# Nanobody variants against NrdH-redoxin from Bacillaceae

Target sequence: MEPVLFFTQPGCPPCAYAKNYFDEHNIPYTLKDIQKDAKAKKILMTKYDSYSTPTFVIGDQVIIGFNQERIMELLNIRD

Starting nanobody, numbered sequentially along the chain: QVQLQESGGGLVQAGGSLRLSCAASGRSIKFYAIGWFRQAPGKEREFVATVYASEDSTVYADFVKGRFTLSRDNAKNMVYLQMNSLKPEDTAVYYCGASYAYGGLRRESEYAYWGQGTQVTVSS

Backbone model:
Amino acid sequence: MEPVLFFTQPGCPPCAYAKNYFDEHNIPYTLKDIQKDAKAKKILMTKYDSYSTPTFVIGDQVIIGFNQERIMELLNIRD
Amino acid sequence: QVQLQESGGGLVQAGGSLRLSCAASGRSIKFYAIGWFRQAPGKEREFVATVYASEDSTVYADFVKGRFTLSRDNAKNMVYLQMNSLKPEDTAVYYCGASYAYGGLRRESEYAYWGQGTQVTVSS
Repeated sequence: MEPVLFFTQPGCPPCAYAKNYFDEHNIPYTLKDIQKDAKAKKILMTKYDSYSTPTFVIGDQVIIGFNQERIMELLNIRD
Repeated sequence: QVQLQESGGGLVQAGGSLRLSCAASGRSIKFYAIGWFRQAPGKEREFVATVYASEDSTVYADFVKGRFTLSRDNAKNMVYLQMNSLKPEDTAVYYCGASYAYGGLRRESEYAYWGQGTQVTVSS
């Protein structure tokens, strides 16, 4: 139920791993590629105070890096 | 679930060298960025250097100025910080941290897992 913003970029191994994980578990997300979308990069840096990918936004929580345990906790609690 | 343990600290005279080790267990470090931070008494943790999950990509804090070299050995699940030309102001507890992220990683808040630290003391 909580929408997931998934900030990514090309050549990011943990980004690829996280995407495969989400797809395998049928977790819906909105993908924002910060290399192709300069506006998304600016939002990541200014609104979410992150300079890294993957970065996930779930509700009011910003998760830097694929912290699988934390992400599952947030999604399971809300679902 | 990676656990980190630092070692290799000690007492050394100014101008000397030390090699710090960050040993990881629980998971392979090839999927993690591993960074070193240091904390002197009464100060906040300060970024020293990080090596990204993609091989051979490293960044250093400006104060390092070529004195420290960070390297990764994925087969041994180890990261090493070679510290040369040590100065008294390098005295601190050194921590290694791990992040499953790419890029950035100069800030303490970007690391999810930490070791317990190893003391480095540089005397004049």

All structures and effects described here are predicted by modelling, and none has been checked in the laboratory.

## The central stretch of CDR3

The S99I variant is expected to be a far stronger binder than the starting design. With Ser99 in CDR3, the nanobody has no reliable placement on the target, whereas Ile99 rests against target Gly65. A branched hydrocarbon plausibly covers the exposed backbone of a glycine better than a small hydroxyl group can. This variant becomes the parent.

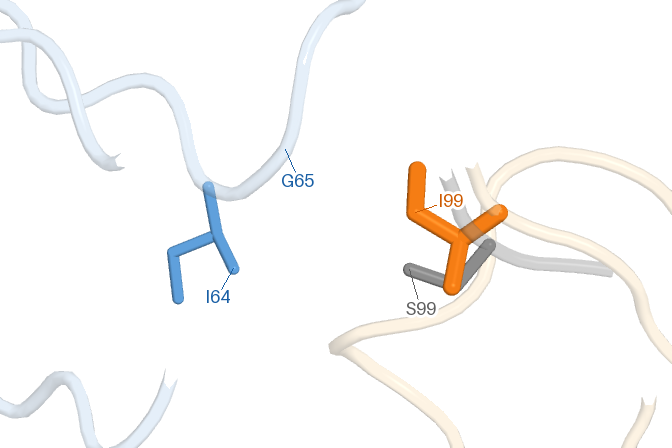
S99I near target Ile64 and Gly65, with the old side chain gray, the new one orange and target residues blue. Only one of the repeated predictions is pictured each time, with dashes for its possible hydrogen bonds; a bond that most other predictions lack is treated as absent in the text.

A101W gives a much weaker predicted binder and is dropped. The nanobody's Ala101 lightly brushes target Pro14, Ser52, Thr53, Pro54 and Gly65; with tryptophan there, no dependable complex emerges. Such light contacts probably mark a snug enclosure with little room to spare.

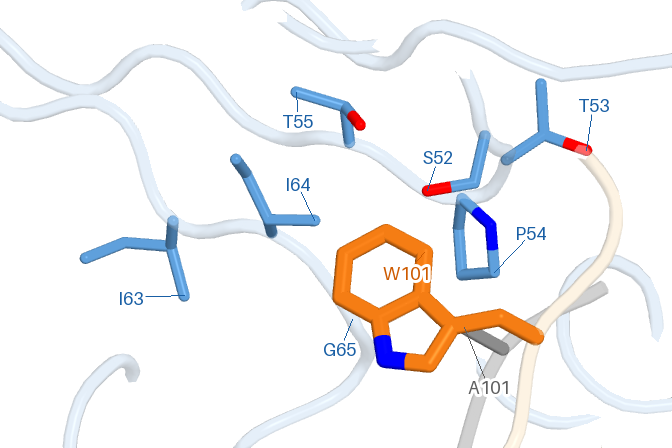
A101W beside target Ser52 to Thr55 and Ile63 to Gly65.

With G103H, too, a far weaker binder is expected. Gly103 of CDR3 hydrogen-bonds through its backbone to target Ser52, and histidine leaves the docking uncertain. The loop may need glycine's small size or conformational freedom here, and the parent keeps it.

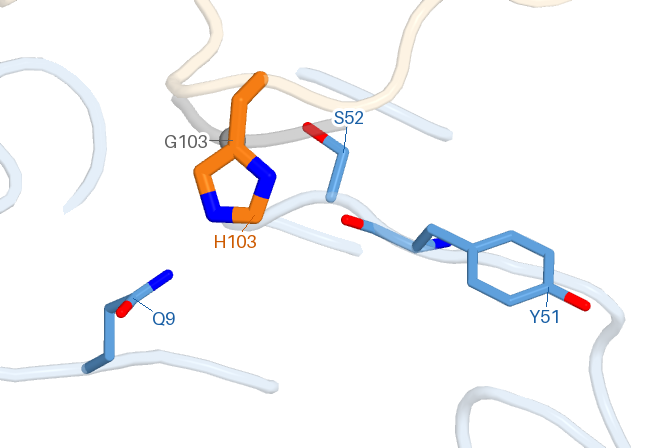
G103H with target Gln9, Tyr51 and Ser52.

A53N/G103L/Y113K is predicted to bind much more weakly and is set aside. In the parent, Ala53 of CDR2 lies against target Pro13, Gly103 bonds to target Ser52, and Tyr113 of CDR3 grazes target Glu69. The variant has no settled orientation. Losing Gly103 again is a plausible cause, but the swaps cannot be separated.

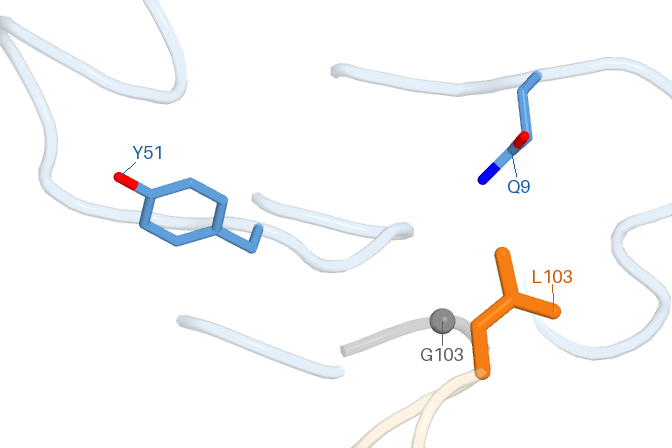
G103L with target Gln9 and Tyr51.

A much weaker binder is also expected from A101S/Y102R/G104A, which is discarded. The parent's Tyr102 contacts target Gln9, Cys12 and Pro14 and pairs its backbone with target Thr53, while Gly104 skims target Tyr51 and Ser52. The variant puts a hydroxyl in the enclosed position 101, a charge in place of the ring and a methyl on the glycine. Any of these could explain why it no longer docks convincingly.

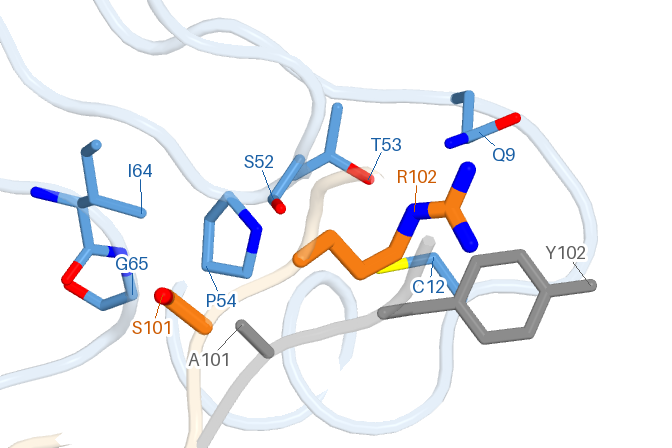
Y102R and A101S laid onto the parent's pose, near target Gln9, Cys12, Ser52 to Pro54, Ile64 and Gly65.

## The flanks of the interface

A112D is expected to make a stronger binder and is carried forward. Ala112, late in CDR3, has no persistent contact, while Asp112 just reaches target Asn67. The nanobody's Ile99 also gains packing against target Ile64. A carboxylate suits a polar neighbor, but that touch is so light that the benefit may instead come from a small shift of the loop.

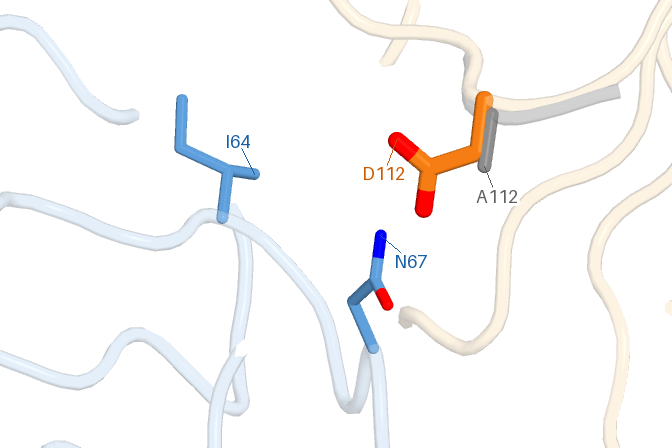
A112D with target Ile64 and Asn67.

F31L/Y100H/Y102H yields a stronger predicted binder and becomes the parent. In CDR1, Leu31 covers target Pro13 and Tyr17 as phenylalanine did. His100 keeps tyrosine's packing on target Pro14, Tyr17 and Phe66, along with the backbone hydrogen bond to Phe66. His102 retains target Cys12 and the backbone bond to Thr53, but contacts Pro14 in place of Gln9. All three side chains are smaller, yet the contacts change too little to explain the gain or assign it to one swap.

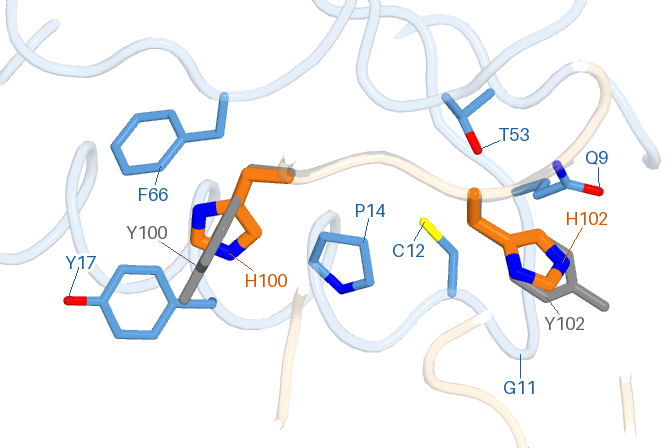
Y102H and Y100H among target Gln9, Gly11, Cys12, Pro14, Tyr17, Thr53 and Phe66.

The R107E variant is expected to be a far weaker binder, so arginine stays. Arg107 of CDR3 forms a salt bridge with target Asp49, hydrogen-bonds to that residue's backbone and lies against target Tyr51. With glutamate, no credible complex is found. The shorter acid cannot supply these interactions and would probably be repelled by Asp49.

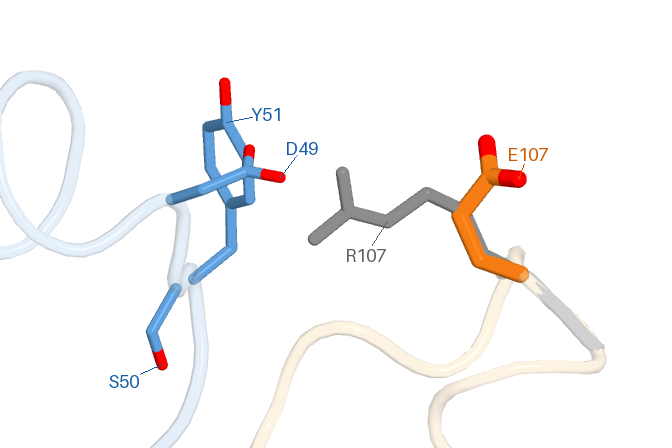
R107E laid onto the parent's pose, beside target Asp49, Ser50 and Tyr51.

## The CDR3 core and the surface around target Pro13 and Pro14

I99V/A101R/G103S is a much weaker binder in the models and is not kept. It shortens the side chain covering target Ile64 and Gly65, puts a long cation in the tight site of Ala101, and replaces the glycine bonded to target Ser52. Its placement is unreliable. Swaps at 101 and 103 are each harmful alone in earlier variants, so this says little about valine at 99.

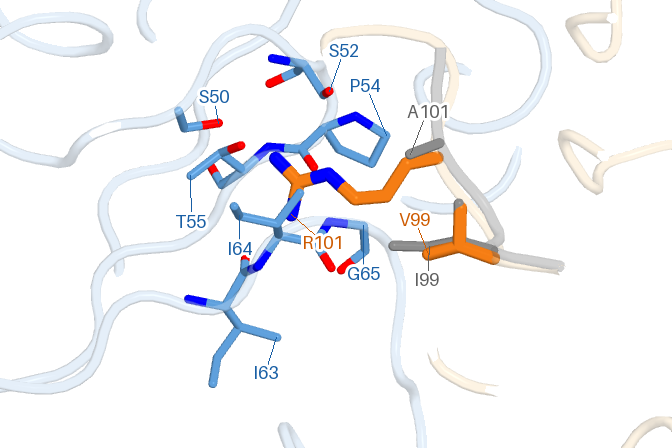
A101R and I99V laid onto the parent's pose, near target Ser50, Ser52, Pro54, Thr55 and Ile63 to Gly65.

L31F is expected to bind about as well as the parent, which keeps leucine. Both side chains sit against target Pro13 and Tyr17, suggesting that this patch accepts aliphatic and aromatic cover alike.

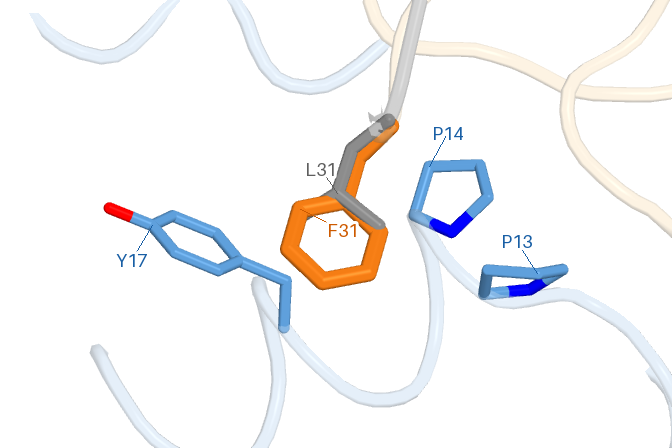
L31F with target Pro13, Pro14 and Tyr17.

H102Y likewise leaves predicted binding essentially unchanged, and histidine remains. Tyrosine preserves the contacts with target Cys12 and Pro14 and the backbone bond to Thr53, and adds target Gln9 without evident benefit. These two neutral reversions point to Y100H as the likely source of the earlier gain, although that swap is not examined alone.

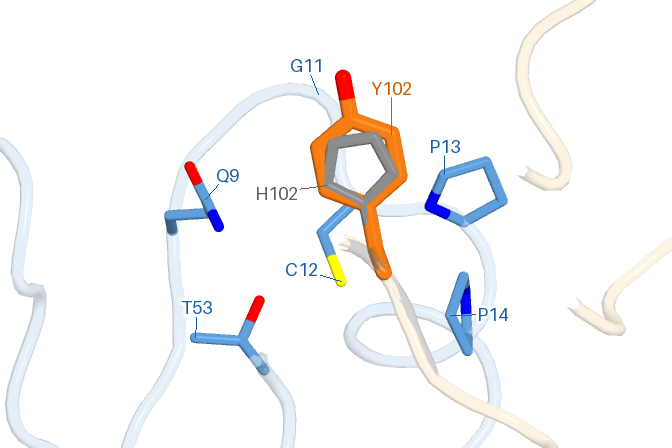
H102Y with target Gln9, Gly11 to Pro14 and Thr53.

## The loops facing target Gly11 and Asp49 to Ser52

S54G/G103L/L105Y is expected to be a far weaker binder and is dropped. It removes the CDR2 serine that hydrogen-bonds to the backbone of target Gly11, replaces Gly103, and enlarges Leu105, which only skims target Ser52. No clear binding mode remains. The result fits the sensitivity of position 103, though the other swaps may contribute.

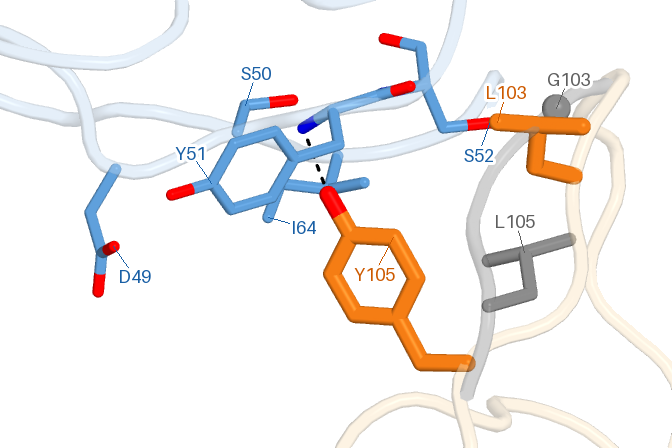
L105Y and G103L near target Asp49 to Ser52 and Ile64.

H100Y/H102Y/R106P also gives a much weaker predicted binder, leaving the parent in place. The histidines pair their backbones with target Phe66 and Thr53, Arg106 has no lasting contact, and the variant cannot be placed with confidence. Because earlier parents dock with both tyrosines, suspicion falls on Pro106, which could distort the loop just before Arg107. That swap is not isolated, however.

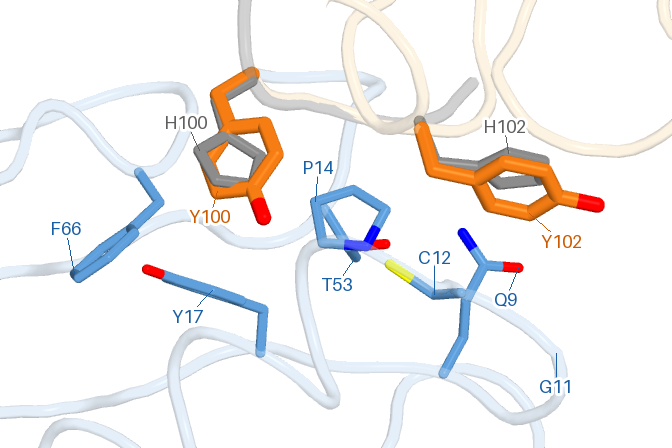
H102Y and H100Y among target Gln9, Gly11, Cys12, Pro14, Tyr17, Thr53 and Phe66.

From R107G, a far weaker binder is expected, and the swap is not retained. The complex still forms in the model, but glycine holds none of arginine's contacts with target Asp49 and Tyr51, and the nanobody's His102 loses its packing on target Pro14. Removing arginine is thus costly even without introducing an opposing charge.

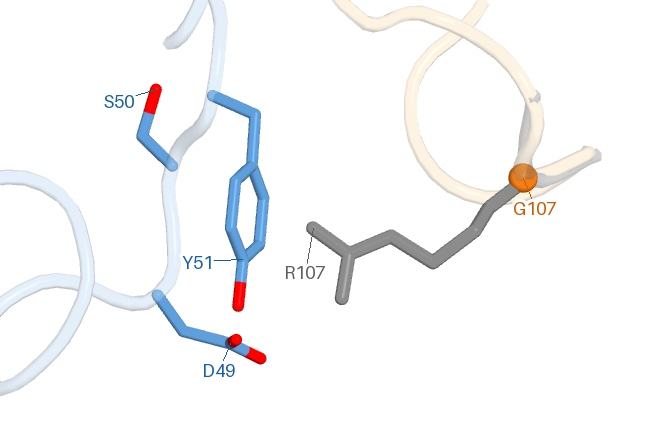
R107G beside target Asp49, Ser50 and Tyr51.

## CDR3 side chains from target Phe66 to Asp49

A101V is predicted to be a much weaker binder, so alanine is kept. Valine adds only two methyl groups, yet the light contacts with target Pro14, Ser52 to Pro54 and Gly65 give way to an uncertain docking. Alanine appears to be near the size limit of this site.

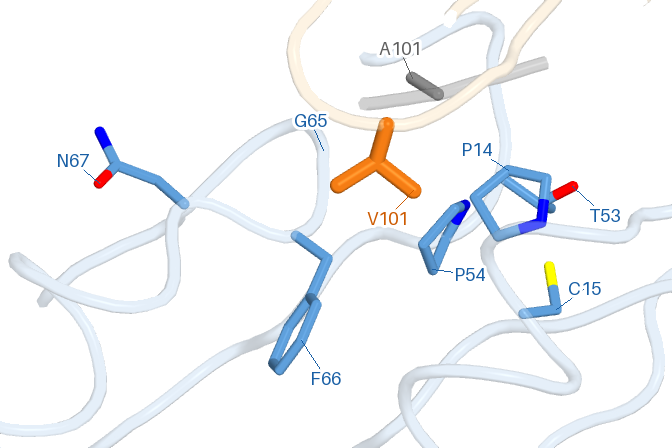
A101V among target Pro14, Cys15, Thr53, Pro54 and Gly65 to Asn67.

R107H is expected to be a far weaker binder as well and is discarded. No reliable complex is obtained. Histidine is shorter than arginine and mostly neutral, so it probably cannot both pair with target Asp49 and lie along target Tyr51.

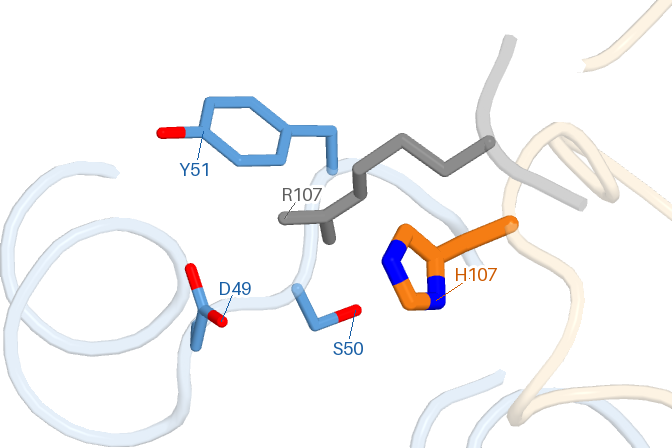
R107H beside target Asp49, Ser50 and Tyr51.

The H100M swap produces a stronger predicted binder, which becomes the parent. Like histidine, Met100 contacts target Pro14, Tyr17 and Phe66 and keeps the backbone bond to Phe66, although the nanobody's His102 loses its contact with target Pro14. The contacts alone do not explain the gain. A flexible, nonpolar chain may fit among these rings better than a rigid histidine or tyrosine.

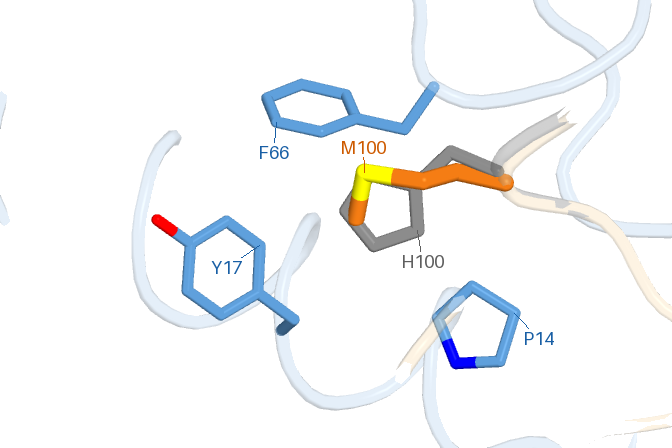
H100M with target Pro14, Tyr17 and Phe66.

G103P is expected to be a much weaker binder and is not adopted. Pro103 keeps the backbone hydrogen bond to target Ser52, while the nanobody's His102 gains a backbone bond to target Thr53 and its Asp112 packs against target Asn67. These contacts do not account for the decline. Strain or crowding is a possible cause, consistent with the other replacements of this glycine.

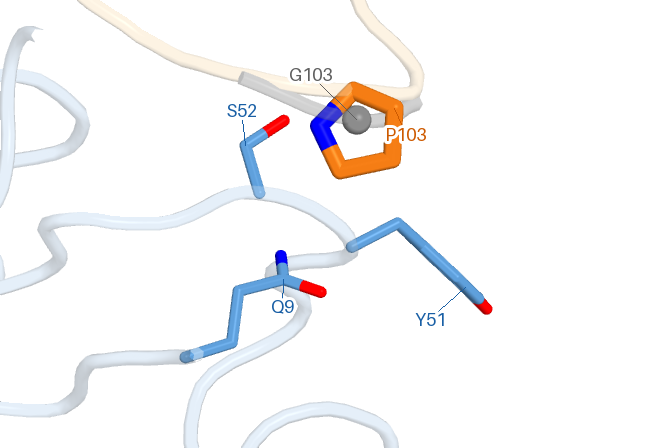
G103P with target Gln9, Tyr51 and Ser52.

## The complete interface

The best design carries F31L/S99I/Y100M/Y102H/A112D. It docks with confidence and is expected to be a far stronger binder than the starting nanobody.

Final sequence: QVQLQESGGGLVQAGGSLRLSCAASGRSIKLYAIGWFRQAPGKEREFVATVYASEDSTVYADFVKGRFTLSRDNAKNMVYLQMNSLKPEDTAVYYCGAIMAHGGLRRESEYDYWGQGTQVTVSS

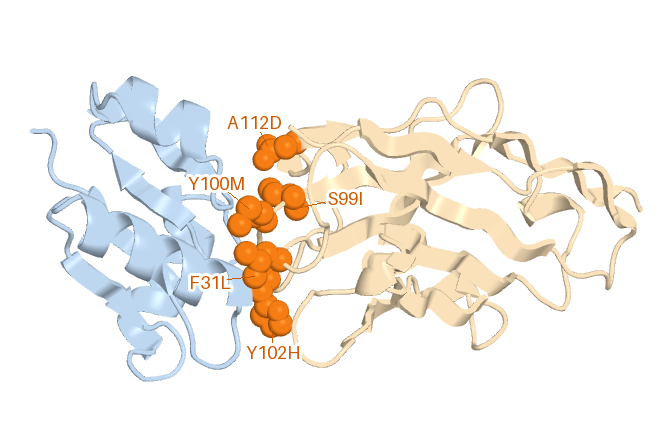
The final complex, with the target pale blue, the nanobody pale orange and the side chains that differ from the start as orange spheres.

The predictions favor a CDR3 that lays its backbone along the target, with nanobody positions 100, 102, 103 and 104 hydrogen-bonding to target Phe66, Thr53, Ser52 and Tyr51, respectively. They favor isoleucine at 99 over target Ile64 and Gly65, methionine at 100 among target Pro14, Tyr17 and Phe66, and arginine at 107 against target Asp49 and Tyr51. Aspartate at 112 also helps. Either histidine or tyrosine serves at 102, and either leucine or phenylalanine at 31. In CDR2, Ala53 and Ser54 cover target Pro13 and Ser54 bonds to target Gly11, though neither is varied alone.

The models argue against enlarging Ala101, replacing Gly103 or giving up Arg107, and less certainly against proline at 106. This target appears to want nonpolar cover for its hydrophobic patches, a long cation beside Asp49, and very small residues where the loop passes closest.